Client: My target is a DUF397 domain-containing protein from the Patescibacteria group: MKHKKNFAVNDGDFKKSSWSKNNPKTCVMVAVKPEGVAVRDSKDPAKQTLFFDHDEWTAFVKGVEGGEFR

My starting design is a 94-residue minibinder: MPLSEKGRVREVTFNVQNAKGRRMRVRMRSRSRERPTFSDAEYMMNMLLIIDEIRRAFARAEANGVPVDETLELEVDMDAVIAEARAKVAAAAQ

How does it sit?

Consultant: Its first strand pairs with the target's backbone at F51, placing binder F14 against target F52, E56 and F60. Its first helix covers a largely nonpolar target surface that includes W19, V28, L50, F60 and V64. All structures and binding effects here are computed predictions, not laboratory measurements.

Client: Good or bad for binding: F38L/D69G?

Consultant: Bad, by prediction. Binder loop residue F38 rests on target E65, a contact leucine loses, while glycine gives up D69's faint touch with target K2. Either replacement could be responsible. The starting design remains the parent sequence, the best so far, on which each variant is built and judged.

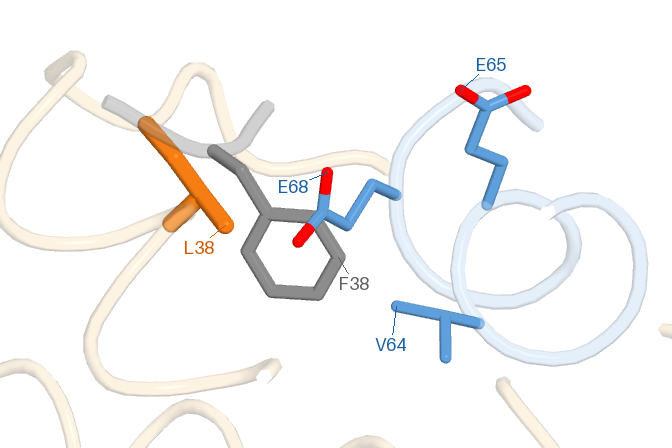
F38L near target V64, E65 and E68, with the old side chain gray, the new one orange and target residues blue. Here and below, any dashes link polar atoms that lie close in one sampled model; the text follows the consensus of the predictions, so the two can differ.

Client: Can I order I50V without worrying about losing binding?

Consultant: Yes, predicted binding holds steady. In the first helix, isoleucine touches target F60 and V64; valine, one carbon smaller, keeps only F60. That extra reach seems dispensable, but a tie leaves the parent sequence unchanged.

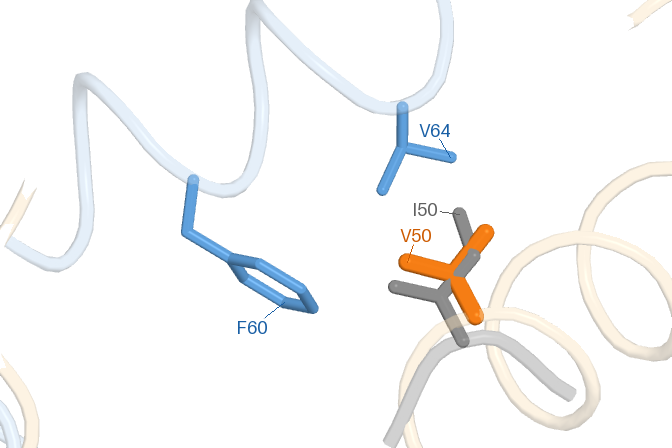
I50V beside target F60 and V64.

Client: Is binding lower or higher after Y43N/I51K?

Consultant: Neither; it is modelled as essentially the same. Helix position 43 moves from target V64 to W19. Lysine at 51 keeps target L50 but trades V39 and F60 for R40 and D41. Several hydrogen bonds around the binder's first strand disappear, so gains and losses may cancel.

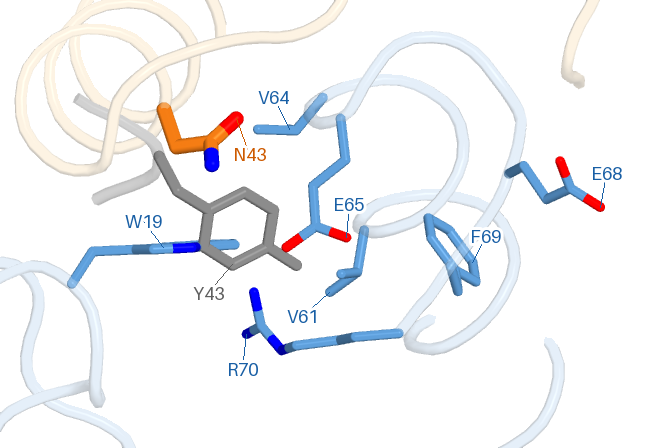
Y43N amid target W19, V61, V64 and E65.

Client: Is M44H good or bad for binding?

Consultant: Neither, in the prediction. This helix methionine lies against target S17, W19, V28 and F69. Histidine keeps W19 and hydrogen-bonds to S17, perhaps making up for the lost nonpolar contact.

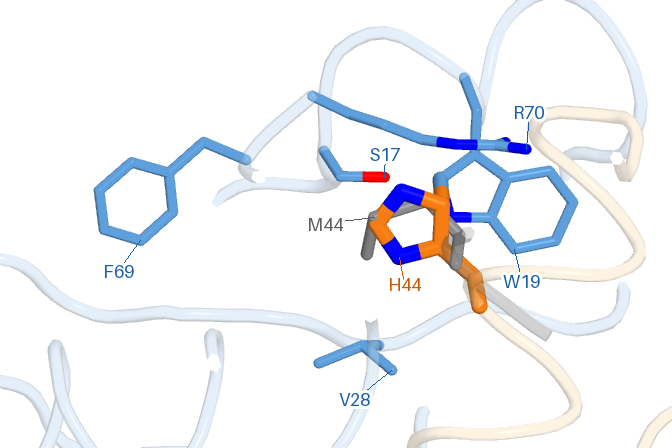
M44H with target S17, W19, V28 and F69.

Client: Can I order Y43I without losing binding?

Consultant: Yes, binding is expected to improve. Tyrosine leans on target V64, whereas isoleucine meets W19 and E65. The compact nonpolar side chain may seat the helix better; binder M28 also gains target F60, and binder R55 forms a salt bridge with target D44. This variant becomes the parent sequence.

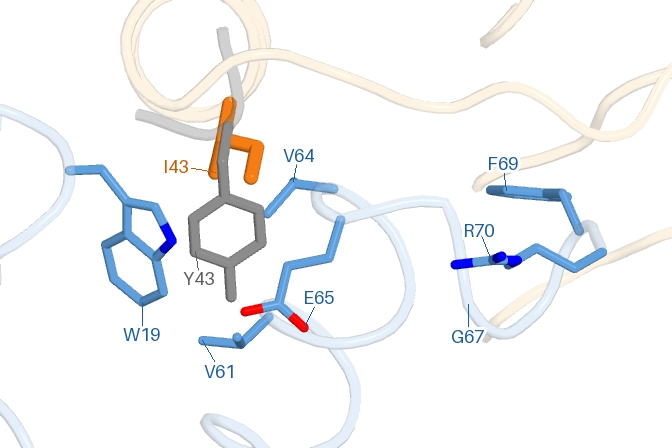
Y43I among target W19, V64 and E65.

Client: Is binding lower or higher with A19W/M47W?

Consultant: Lower, as modelled. Loop residue A19 only grazes the target, while tryptophan there reaches target Q48 and makes a backbone hydrogen bond to T49. At helix position 47, tryptophan keeps target V28 and V64 but exchanges W19, F60 and V61 for V30 and W57. A rigid ring may fit worse than flexible methionine, though neither replacement is isolated. Both are dropped.

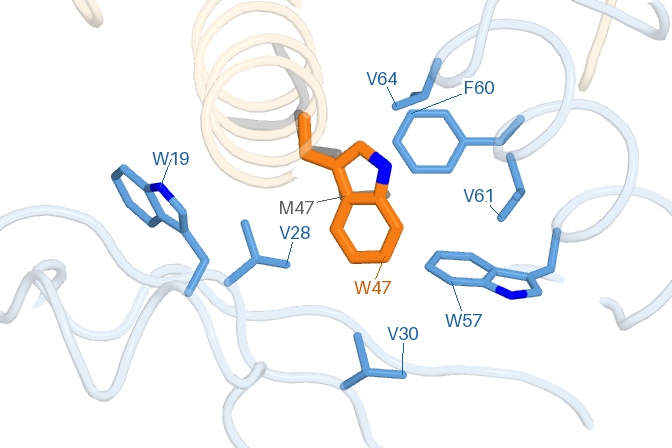
M47W surrounded by target W19, V28, V30, W57, F60, V61 and V64.

Client: Good or bad for binding: R35P/M44E?

Consultant: Neither good nor bad, by prediction. Loop position 35 goes from no stable contact to brushing target G66. Glutamate at 44 stays against target W19 and S20, loses T26 and C27, and hydrogen-bonds to S20 and N23. This target loop apparently accepts a polar partner.

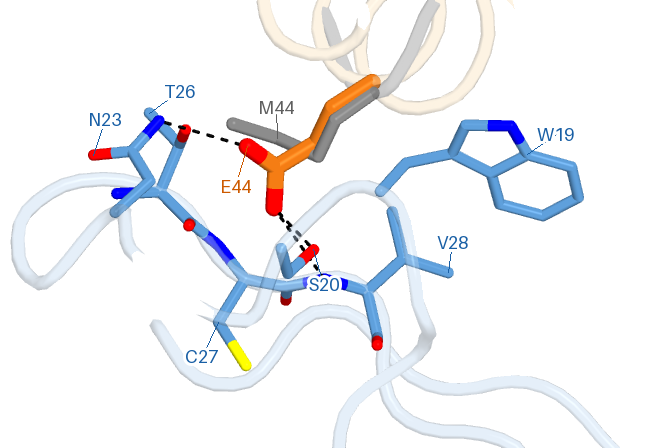
M44E facing target W19, S20, N23, T26 and C27.

Client: Can I order R35K without risking binding?

Consultant: Yes, computed binding holds steady. Arginine has no lasting target contact here, and lysine, with the same charge, merely skims target G66 and G67.

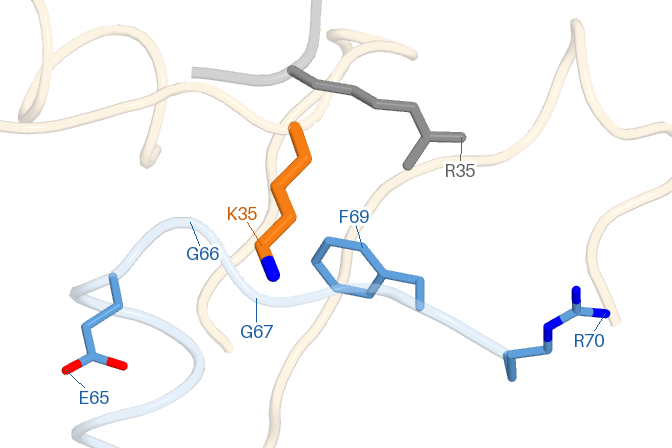
R35K near target G66 and G67.

Client: Is binding lower or higher after F38L/R55K?

Consultant: Neither; the prediction is about the same. Leucine at 38 retains target E65 but loses V64. Lysine at helix position 55 preserves arginine's salt bridge to target D44 and its contact with Q48. The parent sequence still carries only Y43I.

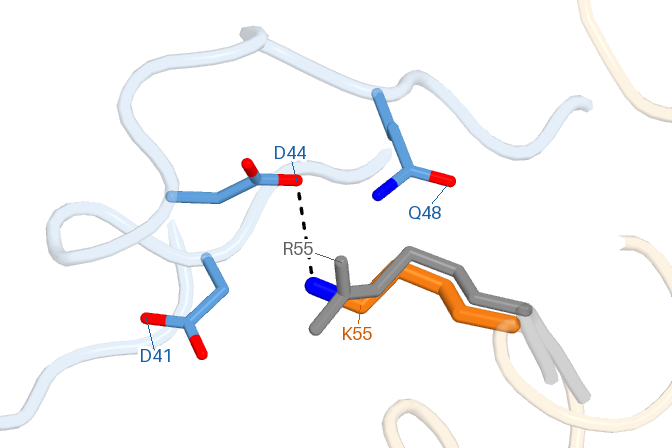
R55K beside target D41, D44 and Q48.

Client: Is A19S good or bad for binding?

Consultant: Neither, as computed. Alanine in this loop lightly touches target T49 and F51. Serine adds only a glancing contact with target N6, so its hydroxyl seems to find little to do.

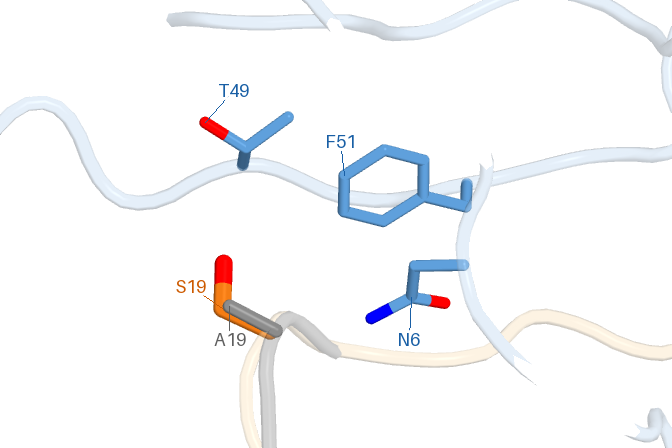
A19S near target N6, T49 and F51.

Client: Can I order F14K without worrying about binding?

Consultant: No, predicted binding drops sharply, so F14 stays. On the first strand, phenylalanine sits against target F52, E56 and F60; lysine touches just A59 and F60. The likely cost is placing a charge in an aromatic patch, where it is poorly hydrated.

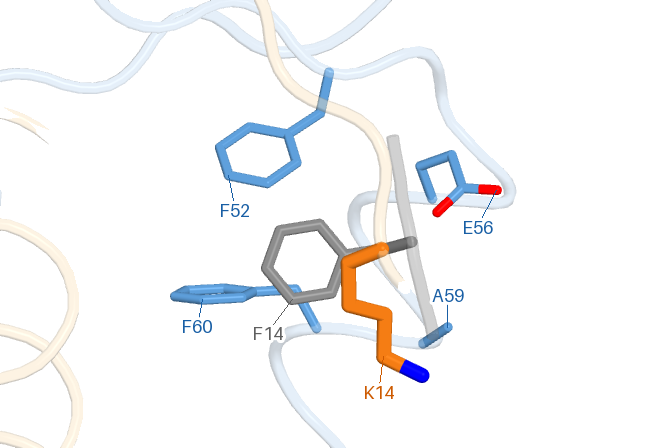
F14K against target F52, E56, A59 and F60.

Client: Is binding lower or higher after M1G/R55K?

Consultant: Higher, by prediction. Neither residue at position 1 holds a target contact, and lysine at 55 keeps the same links to target D44 and Q48. The contacts don't explain the gain, and neither replacement can take sole credit. Both join the parent sequence.

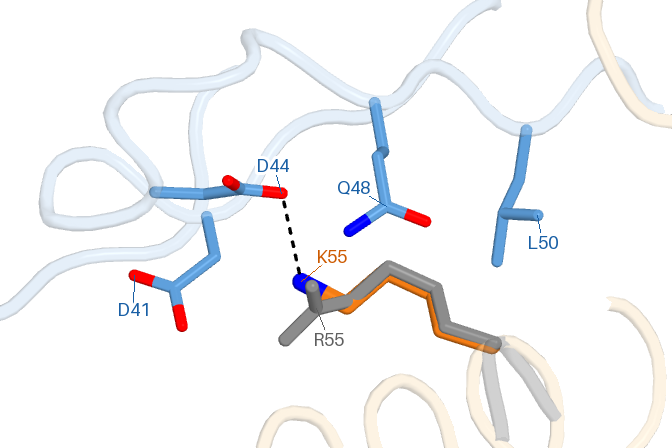
R55K with target D41, D44, Q48 and L50.

Client: Good or bad for binding: F14T/V16E?

Consultant: Neither, as modelled. Threonine loses target F52 but touches A59 and F60 and hydrogen-bonds to the backbone of E56. Along the same strand, glutamate at 16 keeps target F52 and loses L50. So position 14 can do without its ring in this pairing, suggesting that lysine's charge or length is the trouble in F14K.

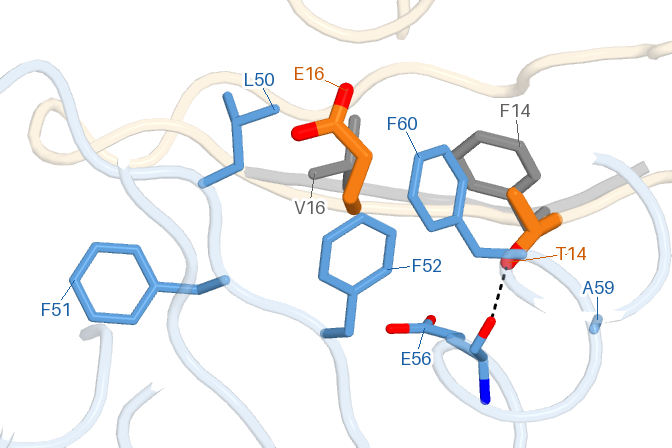
F14T/V16E alongside target L50, F52, E56, A59 and F60.

Client: Can I order R10F/R35L without losing binding?

Consultant: Yes, binding is expected to hold. Strand position 10 shifts from target F69 to G63. In this parent sequence, binder R35 hydrogen-bonds to the backbone of target G67; leucine rests on G66 instead. Neither arginine appears essential.

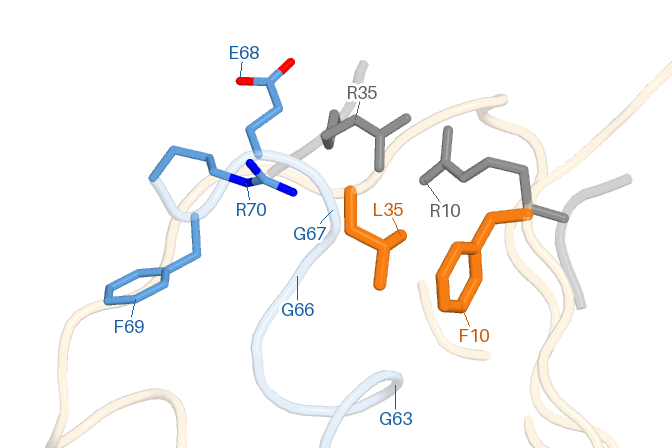
R10F/R35L near target G63, G66, G67 and F69.

Client: Is binding lower or higher with M44N/N46T?

Consultant: Higher, in the prediction. Methionine at 44 touches target W19, S20, N23 and C27. Asparagine keeps W19 and hydrogen-bonds to S20 and the backbone of T26 and V28, which plausibly suits a short amide that can both donate and accept. Threonine at 46 stays against target V64 but loses the hydrogen bond to its backbone. Binder M47, L48 and I51 also gain contacts along the helix. The two effects cannot be separated, and both replacements enter the parent sequence.

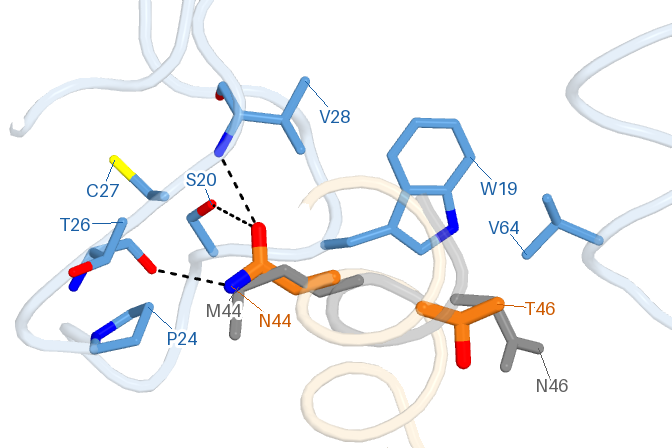
M44N/N46T with target W19, S20, T26, V28 and V64.

Client: Good or bad for binding: A41L/I51V?

Consultant: Neither, by prediction. Alanine at helix position 41 hardly reaches target W19, while leucine meets N22 and P24. Valine at 51 keeps target L50 but loses V28, possibly offsetting that gain.

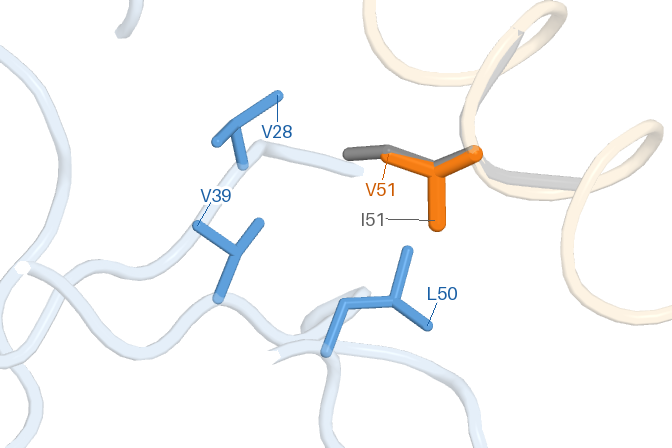
I51V beside target V28, V39 and L50.

Client: Can I order V12K/N15S without risking binding?

Consultant: Yes, modelled binding holds steady. Lysine at strand position 12 covers target A59 and G63 as valine does, presumably with its carbon chain. Serine at 15 loses asparagine's side-chain contacts with target E56, but its backbone hydrogen bond to E56 remains and may suffice.

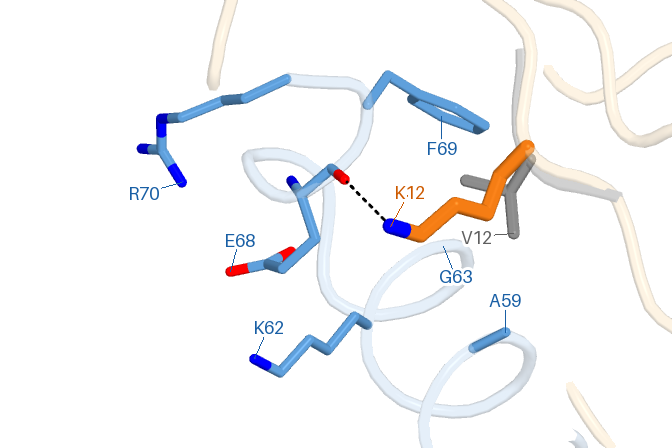
V12K near target A59, K62 and G63.

Client: Which variant ranks best overall?

Consultant: The one carrying M1G/Y43I/M44N/N46T/R55K. It is predicted to bind far better than the starting design, with a confidently modelled interface. Its sequence is: GPLSEKGRVREVTFNVQNAKGRRMRVRMRSRSRERPTFSDAEINMTMLLIIDEIKRAFARAEANGVPVDETLELEVDMDAVIAEARAKVAAAAQ

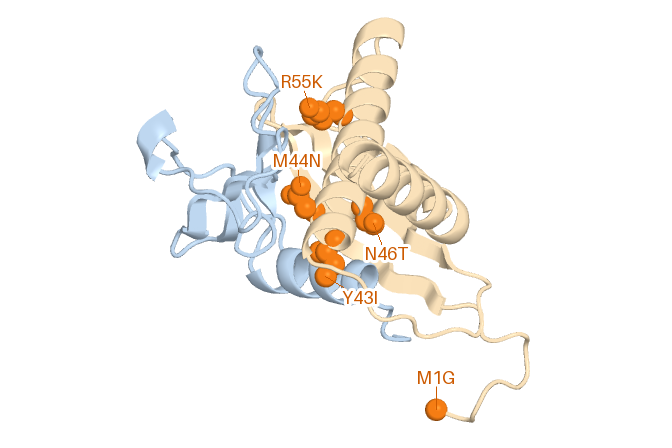
The final complex, with the target pale blue, the binder pale orange and side chains that differ from the start as orange spheres.

Client: What does this target want from a binder?

Consultant: The predictions favor a strand paired with target F51 and a helix whose nonpolar face, binder M47, L48, I50, I51, I54 and F58, spreads over target V28, L50, F60 and V64. They favor isoleucine at binder position 43 against target W19, and asparagine at 44, alongside threonine at 46, for hydrogen bonds to target S20 and nearby backbone. A positive side chain at binder 55 pairs with target D44, and an uncharged one at binder 14 suits the patch around target F60.

Binder positions 10, 12, 15, 35, 50 and 51 appear to tolerate the replacements tried. Above all, avoid lysine at 14. The pairs A19W/M47W and F38L/D69G are also predicted to weaken binding.